# Swaps in a minibinder against RusA

The target is crossover junction endodeoxyribonuclease RusA.

Target sequence: MQQFSITIPSKLVISSNRQAHVWLRKKLKDHCAEIIPKLAKTIEPVGKATIHVGVTKRTNNRYDPVNLTDTAKPIVDQLVKAGVLDEDDHRHVFGPWLYHKGIDRQLVDAMRFTVVLTDYTPDTPF

Starting binder sequence: DDNYDSMLVSTSYYDEKSGKEYELQRNFYYPKTFSEEEVIALQKQKYLVVREELKEIVEADLAQ

The two are predicted to dock like this:
């Protein structure tokens, strides 16, 4: 089980609770493209995986991790570009499956996303 | 409520014969006392539940 964390400025976080402009999606994509290749050097390529994403916030305000799926998707895209995953389709990737990881009061206008790669459980045909 | 956190599990299915694509997402709750490893394991267990529910939805849709 391999993992890494990326800190994303809160202003770049996309939530389904608010509208996201096209330029916001590009800025998030560019942020991930700048950071993920460096983090991926510590990750052994696996080809296929289940992707879990733990959300760490500064405050204990209630939220629904489901609303952050669009923030997690660019991270998965960068794992493909970095060669950790072969493709981003359903035959190679389950997830991203979000969960609440915890609170870190040292975060400043940012959220931390902990990406955990687990074994791709073969999906049997129906 | 304040004693529980939430997590997401999802799955999808593409039926080649019909060309239809299906997707299902579900939230699940777990006690805040769970370790990270326990949450990740629970997501894997709940995947089987979500997959079975998706199977029922797909079979019902394709039977029409």

All structures and binding changes here are computed predictions, and none has been checked by experiment.

Trial 1. Q: The binder's Ser6, on its first strand, only grazes the target's Asp64, Pro65, Tyr99 and His100. Would you keep the S6R variant or drop it? A: Drop it; predicted binding suffers. Arg6 forms a salt bridge with Asp64 but sits near the target's like-charged Arg62. Nearby contacts also vanish, including the backbone hydrogen bond between binder Leu8 and target Leu98, so repulsion and disturbed strand pairing probably outweigh the new bridge.

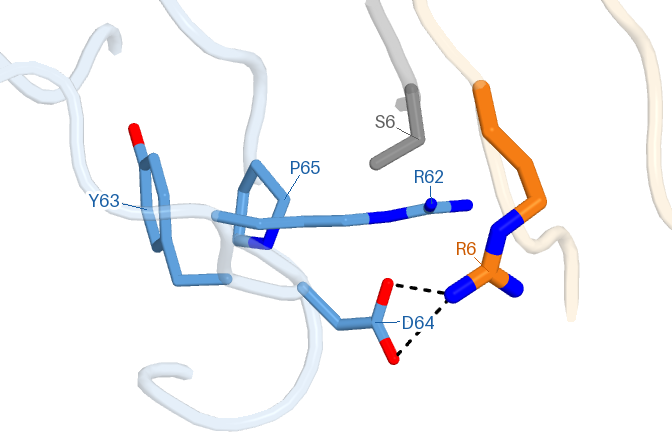
S6R, with the old side chain gray, the new one orange and target residues Arg62, Asp64 and Pro65 blue. Throughout, dashed lines are the polar contacts of just the one model drawn; some don't hold up in repeat predictions, and the text doesn't count them.

Trial 2. Q: The binder's Ser10, on the same strand, hydrogen-bonds to the target's Trp97 through both backbone and side chain. Does S10P compromise binding? A: Yes, predicted binding is badly compromised. No reliable bound arrangement emerges, likely because proline's ring restricts the backbone and distorts the strand.

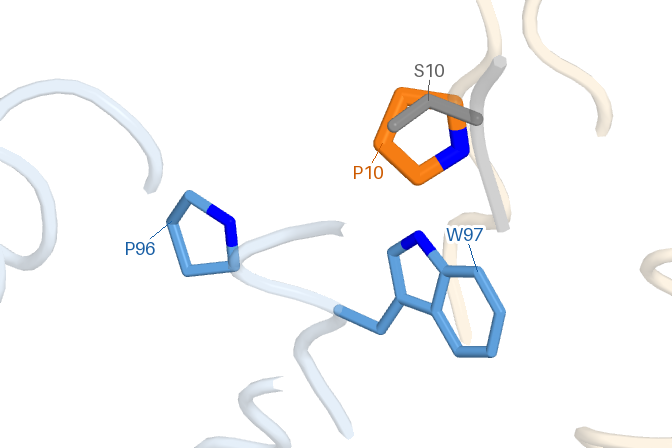
S10P, overlaid on the baseline pose, with target Pro96 and Trp97.

Trial 3. Q: On the binder's helix, Arg51 forms a salt bridge with the target's Asp123 and rests against its Phe126. What is the net effect of R51K? A: A large net loss in predicted binding. The binder's placement becomes uncertain. Lysine preserves the positive charge, and the contacts do not explain so steep a fall.

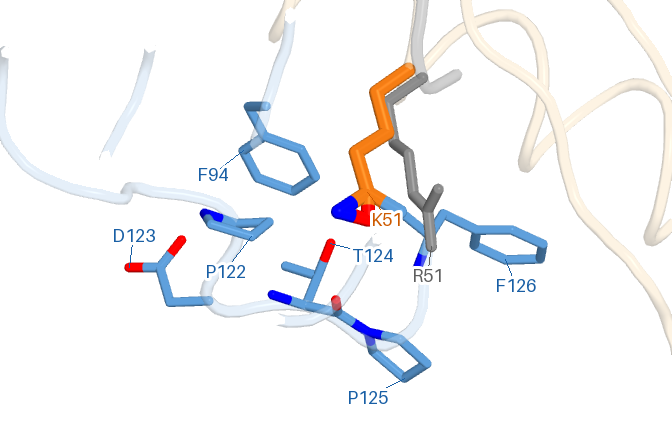
R51K beside target Phe94, Pro122, Asp123 and Phe126.

Trial 4. Q: The binder's Leu54, a helical turn further on, also lies against the target's Phe126. Would you keep L54M or drop it? A: Keep it; predicted binding improves, and this variant replaces the starting design as the baseline. Met54 still meets Phe126, while binder Arg51 loses both that ring and its bridge to target Asp123. A longer, more flexible nonpolar side chain may fit the ring better.

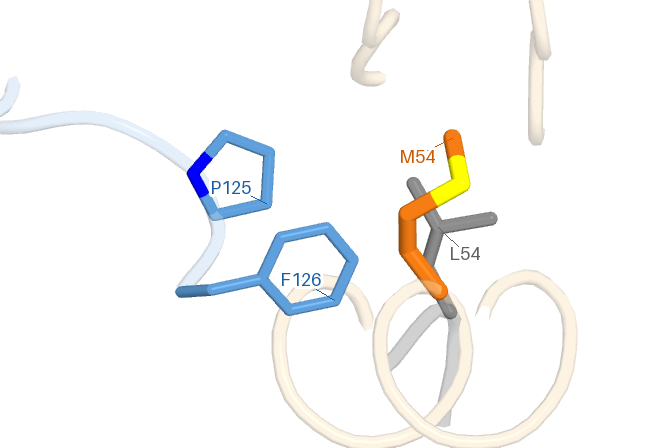
L54M beside target Pro125 and Phe126.

Trial 5. Q: The binder's Met7, on the first strand, leans on the target's Tyr99. Does M7F compromise binding? A: Yes, severely, in the prediction. Phe7 merely brushes target Leu98. Binder Gln43 gains contact with Tyr99 and binder Arg51 regains its salt bridge, but the strand loses its backbone bond to Leu98 and some packing against Leu98 and target Trp97. The rigid ring probably pushes the strand out of position.

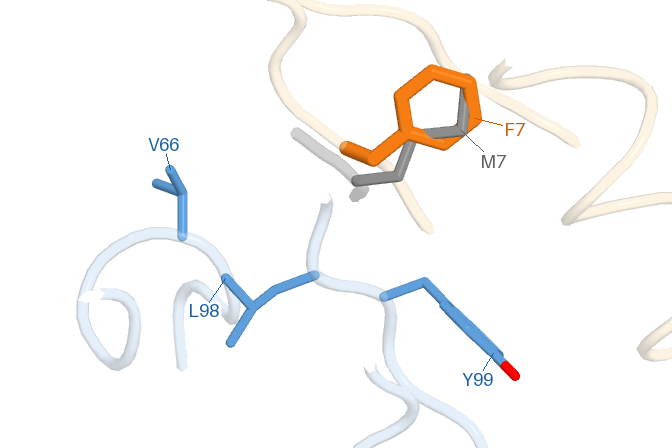
M7F beside target Val66, Leu98 and Tyr99.

Trial 6. Q: Ile40, on the binder's helix, nestles among the target's His52, Tyr99 and Val116. What is the net effect of altering the baseline with I40T? A: A large predicted loss, with no dependable pose. Threonine is branched like isoleucine but smaller and polar, so it probably covers this patch poorly.

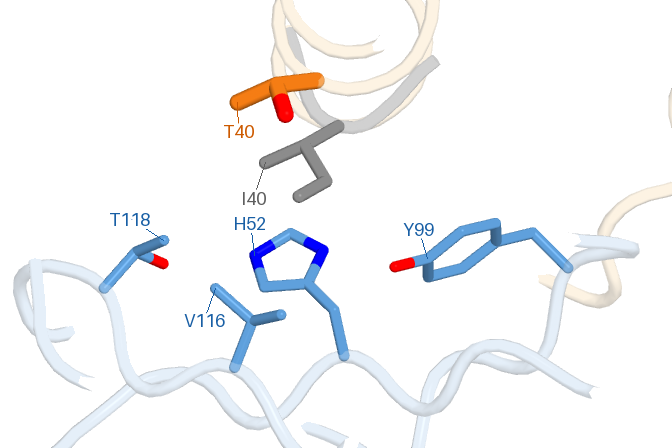
I40T, overlaid on the baseline pose, with target His52, Tyr99 and Val116.

Trial 7. Q: The binder's neighboring Val39 also touches the target's Tyr99. Would you keep V39F or drop it? A: Drop it; modelled binding suffers greatly. The binder cannot be placed with confidence, which suggests too little room for a phenyl ring.

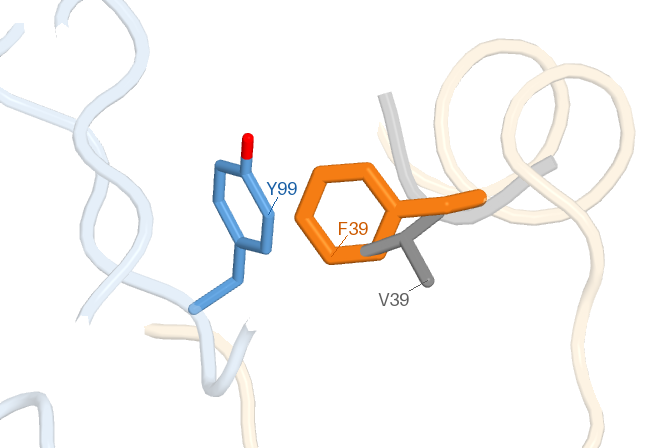
V39F, overlaid on the baseline pose, with target Tyr99.

Trial 8. Q: From the binder's helix, Gln43 lies against the target's Trp97 and hydrogen-bonds to its His52 and the backbone of its Trp97 and Leu98. Does Q43S compromise binding? A: Yes, predicted binding falls sharply. Ser43 still touches Trp97 but makes none of those bonds, and binder Leu8, Glu36 and Ile40 lose some packing. Serine is probably too short to span the gap.

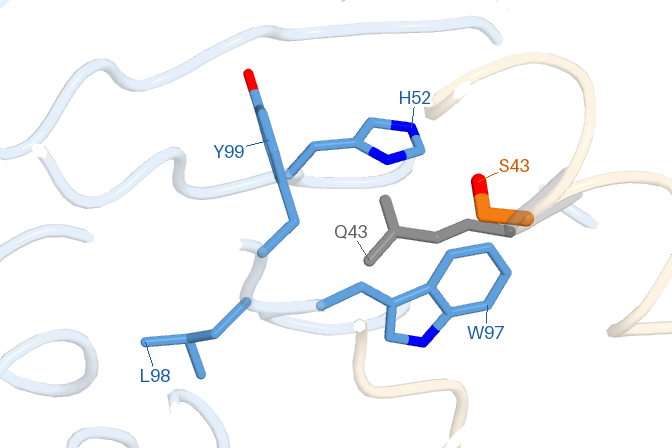
Q43S beside target His52, Trp97 and Leu98.

Trial 9. Q: Tyr47, on the binder's helix, sits against the target's Phe94, Trp97 and Thr121. What is the net effect of Y47H? A: A large net loss in predicted binding against this baseline. No trustworthy complex emerges, so there are no new contacts to explain the result.

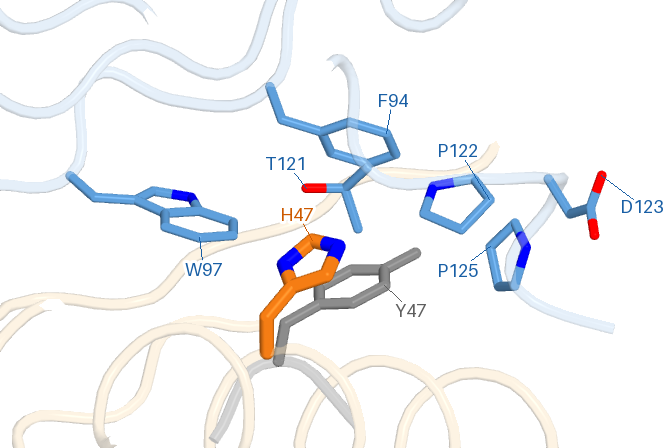
Y47H, overlaid on the baseline pose, with target Phe94, Trp97 and Thr121.

Trial 10. Q: Tyr13, on the binder's first strand, touches the target's Phe126. Would you keep Y13N or drop it? A: Either way; predicted binding hardly shifts, and the baseline retains tyrosine. Asn13 still reaches Phe126, so an aromatic ring seems unnecessary here.

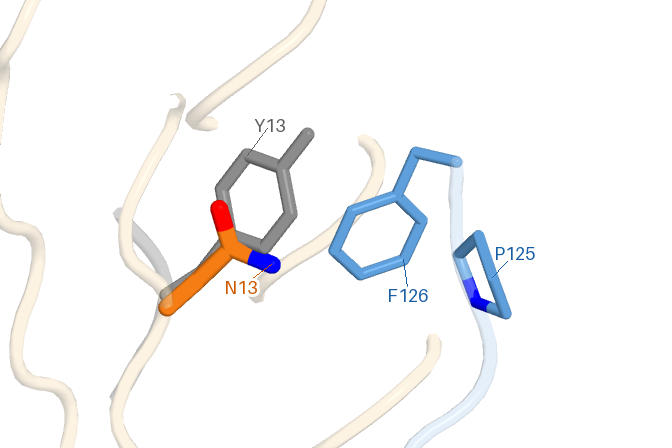
Y13N beside target Pro125 and Phe126.

Trial 11. Q: In the baseline carrying L54M, the binder's Ser10 hydrogen-bonds to the target's Trp97 through its backbone alone. Does S10P compromise binding in this setting? A: Yes, the predicted damage is again severe, and the pose is unresolved. With no side-chain bond to lose, strand distortion remains the likely cause.

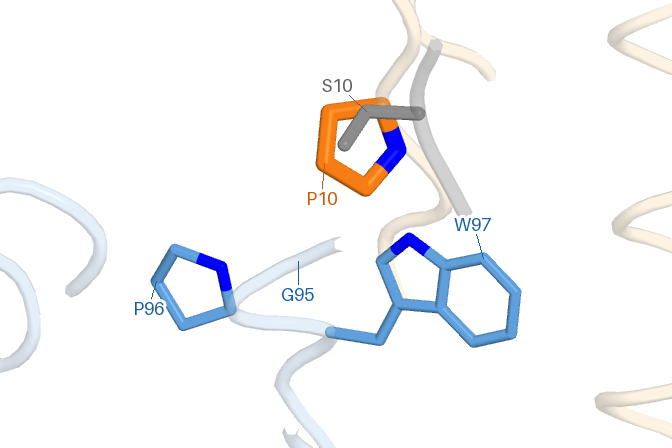
S10P, overlaid on the baseline pose, with target Gly95, Pro96 and Trp97.

Trial 12. Q: The binder's Tyr47 contacts the target's Phe94, Trp97 and Thr121. What is the net effect of Y47E? A: A heavy loss in computed binding, with no convincing docked arrangement. Glutamate removes the ring and would bring a negative charge against a largely nonpolar surface, which is probably costly.

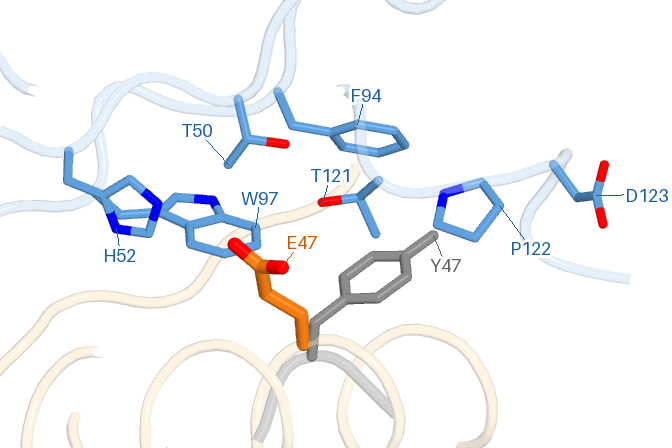
Y47E, overlaid on the baseline pose, with target Phe94, Trp97 and Thr121.

Trial 13. Q: Asp5, early in the binder's first strand, rests against the target's His100. Would you keep D5T or drop it? A: Drop it; predicted binding suffers badly, and the binder's position becomes uncertain. The lost charge or added branching may matter, but the contact alone does not explain the result.

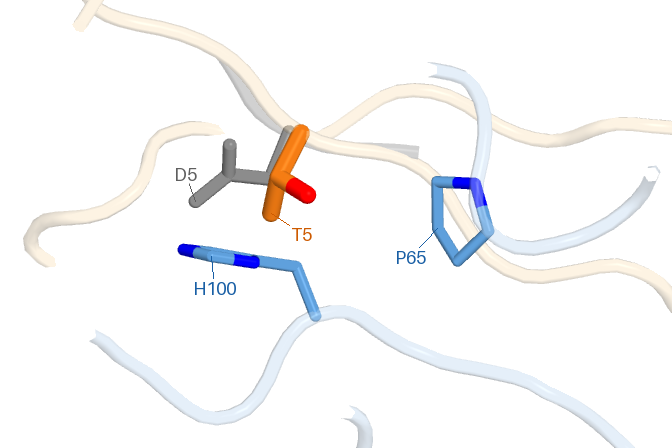
D5T, overlaid on the baseline pose, with target Pro65 and His100.

Trial 14. Q: Met54, on the binder's helix, lies against the target's Phe126. Does M54N compromise binding? A: Yes, binding is expected to be far weaker, and no reliable pose is found. Short, polar asparagine probably cannot cover the ring as leucine and methionine do, and it is less suited to a helix.

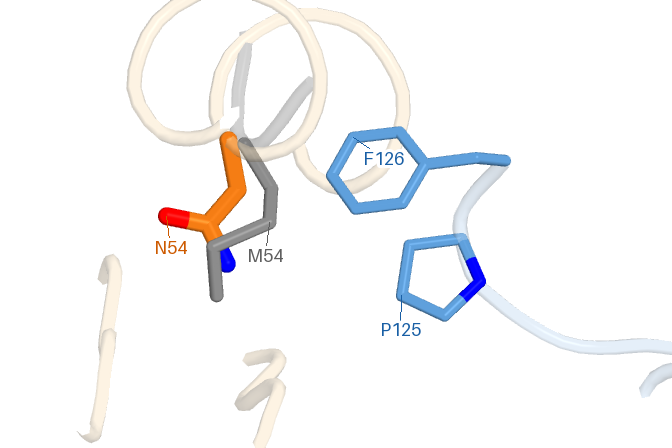
M54N, overlaid on the baseline pose, with target Pro125 and Phe126.

Trial 15. Q: Ser12, on the binder's first strand, scarcely reaches His90 in a target loop. What is the net effect of S12R? A: A net gain in predicted binding, so the swap joins L54M in the baseline. Arg12 hydrogen-bonds to the backbone of target Asp88, Asp89 and Val93 and lies along Asp89 and His90, although binder Lys44 loses touch with target His52. Arginine's length and multiple hydrogen-bond donors likely let it grip a loop that serine could not.

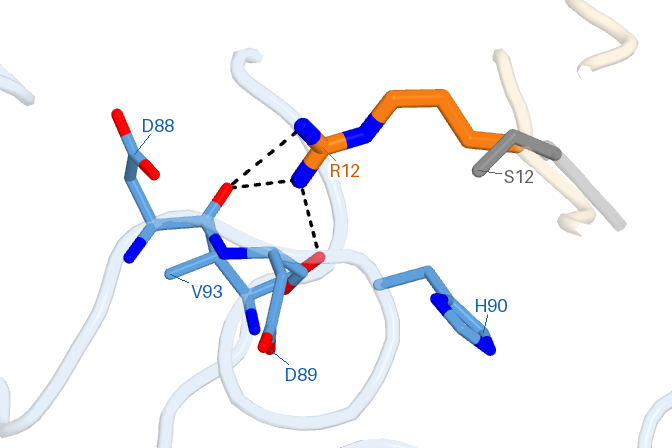
S12R beside target Asp88, Asp89, His90 and Val93.

Trial 16. Q: The binder's Gln43 still hydrogen-bonds to the target's His52 and the backbone of its Trp97 and Leu98. Would you keep Q43Y or drop it? A: Drop it; predicted binding suffers greatly, and no credible complex results. Tyrosine is probably too bulky and cannot reproduce the amide's bonds. Together with Q43S, this suggests that both glutamine's reach and its chemistry matter.

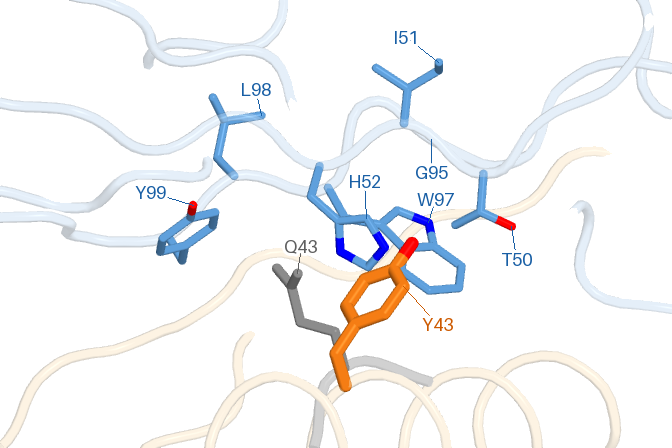
Q43Y, overlaid on the baseline pose, with target His52, Trp97 and Leu98.

Trial 17. Q: The backbone of the binder's Ser10 hydrogen-bonds to the target's Trp97. Does S10I compromise binding? A: Yes, by a wide predicted margin. Ile10 keeps that bond and adds packing against Trp97, but binder Arg12 lets go of target Asp88 and Asp89 and bonds to the backbone of target Gly95. The extra bulk may disturb arginine's hold on the loop.

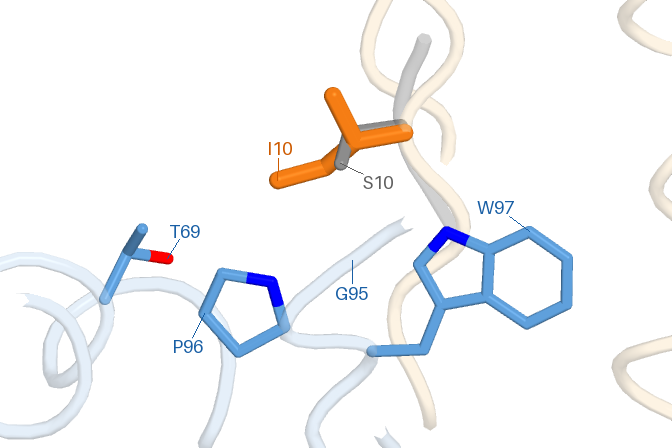
S10I beside target Thr69, Gly95, Pro96 and Trp97.

Trial 18. Q: In the baseline carrying L54M and S12R, the binder's Tyr47 sits against the target's Phe94, Trp97 and Thr121. What is the net effect of Y47H? A: A net gain in predicted binding, and the swap enters the baseline. His47 keeps both aromatic contacts and hydrogen-bonds to the backbone of Thr121. Binder Ser6 replaces binder Asn27 in bonding to target Asp64, the binder's Ser10 side chain bonds to Trp97 again, and its Lys44 returns to target His52. Only S12R separates this variant from that of trial 9, so Arg12 may steady the complex enough for histidine to pay off.

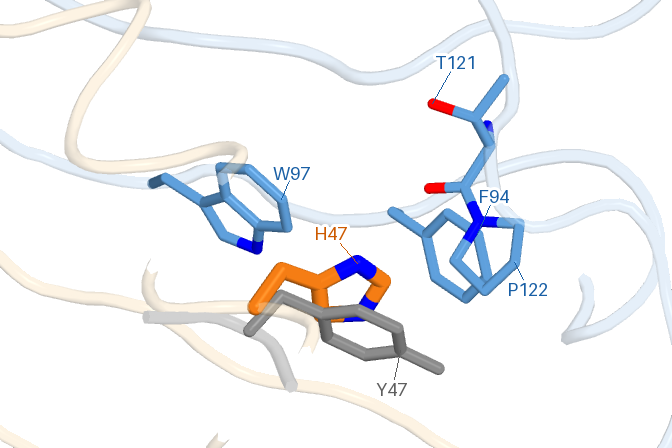
Y47H beside target Phe94, Trp97, Thr121 and Pro122.

Trial 19. Q: The binder's His47 touches the target's Phe94 and Trp97 and bonds to the backbone of its Thr121. Would you keep H47A or drop it? A: Drop it; predicted binding suffers severely. Ala47 still touches both rings but loses the Thr121 bond. Although binder Lys44 gains contact with target Thr50, binder Ser10 and Arg12 each give up some hydrogen bonding. A methyl group seems too small to hold this region in place.

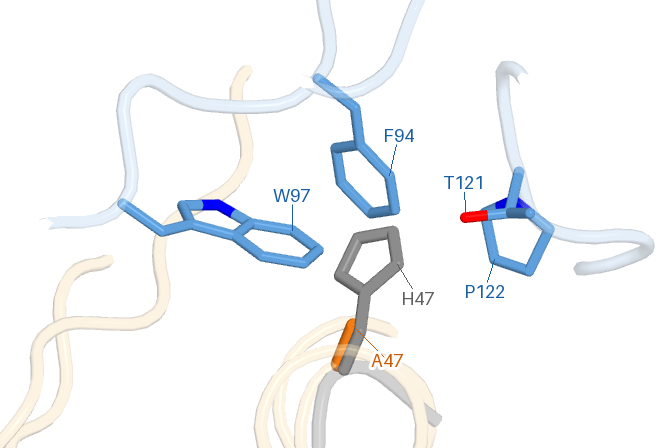
H47A beside target Phe94, Trp97, Thr121 and Pro122.

The best design overall comes from trial 18. It carries S12R, Y47H and L54M and is predicted to bind far better than the start, with a confidently modelled interface.

Final binder sequence: DDNYDSMLVSTRYYDEKSGKEYELQRNFYYPKTFSEEEVIALQKQKHLVVREEMKEIVEADLAQ

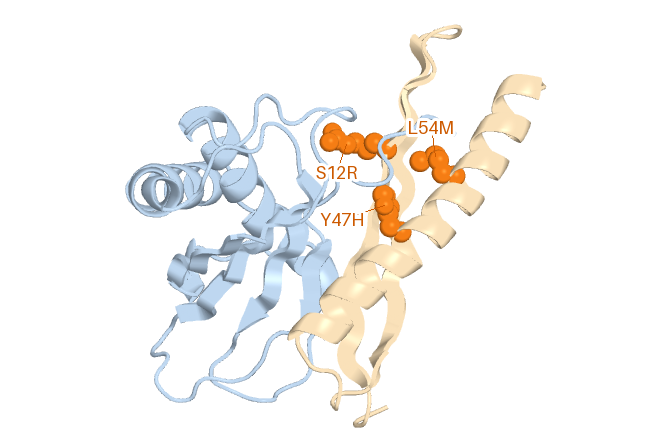
The final complex, with the target pale blue, the binder pale orange and the side chains that differ from the start as orange spheres.

Against RusA, the predictions favor an undistorted binder strand, with Leu8 paired to the backbone of target Leu98. Along that strand they prefer aspartate at 5, small serines at 6 and 10, flexible methionine at 7, and arginine at 12 to reach the backbone of the target loop from Asp88 to Val93. Binder position 13 accepts tyrosine or asparagine.

On the binder's helix, they favor compact nonpolar residues at 39 and 40 against target Tyr99, and glutamine at 43 to link target His52 with the backbone of Trp97 and Leu98. Position 47 does best with a ring against target Phe94 and Trp97, though histidine beats tyrosine only when binder Arg12 is present. Arginine is preferred to lysine at 51, and methionine suits 54, beside target Phe126.

The predictions argue against proline in the binder's strand, extra bulk at 6, 7, 10, 39 or 43, threonine at 5, shorter polar residues at 40, 43 or 54, and glutamate or alanine at 47.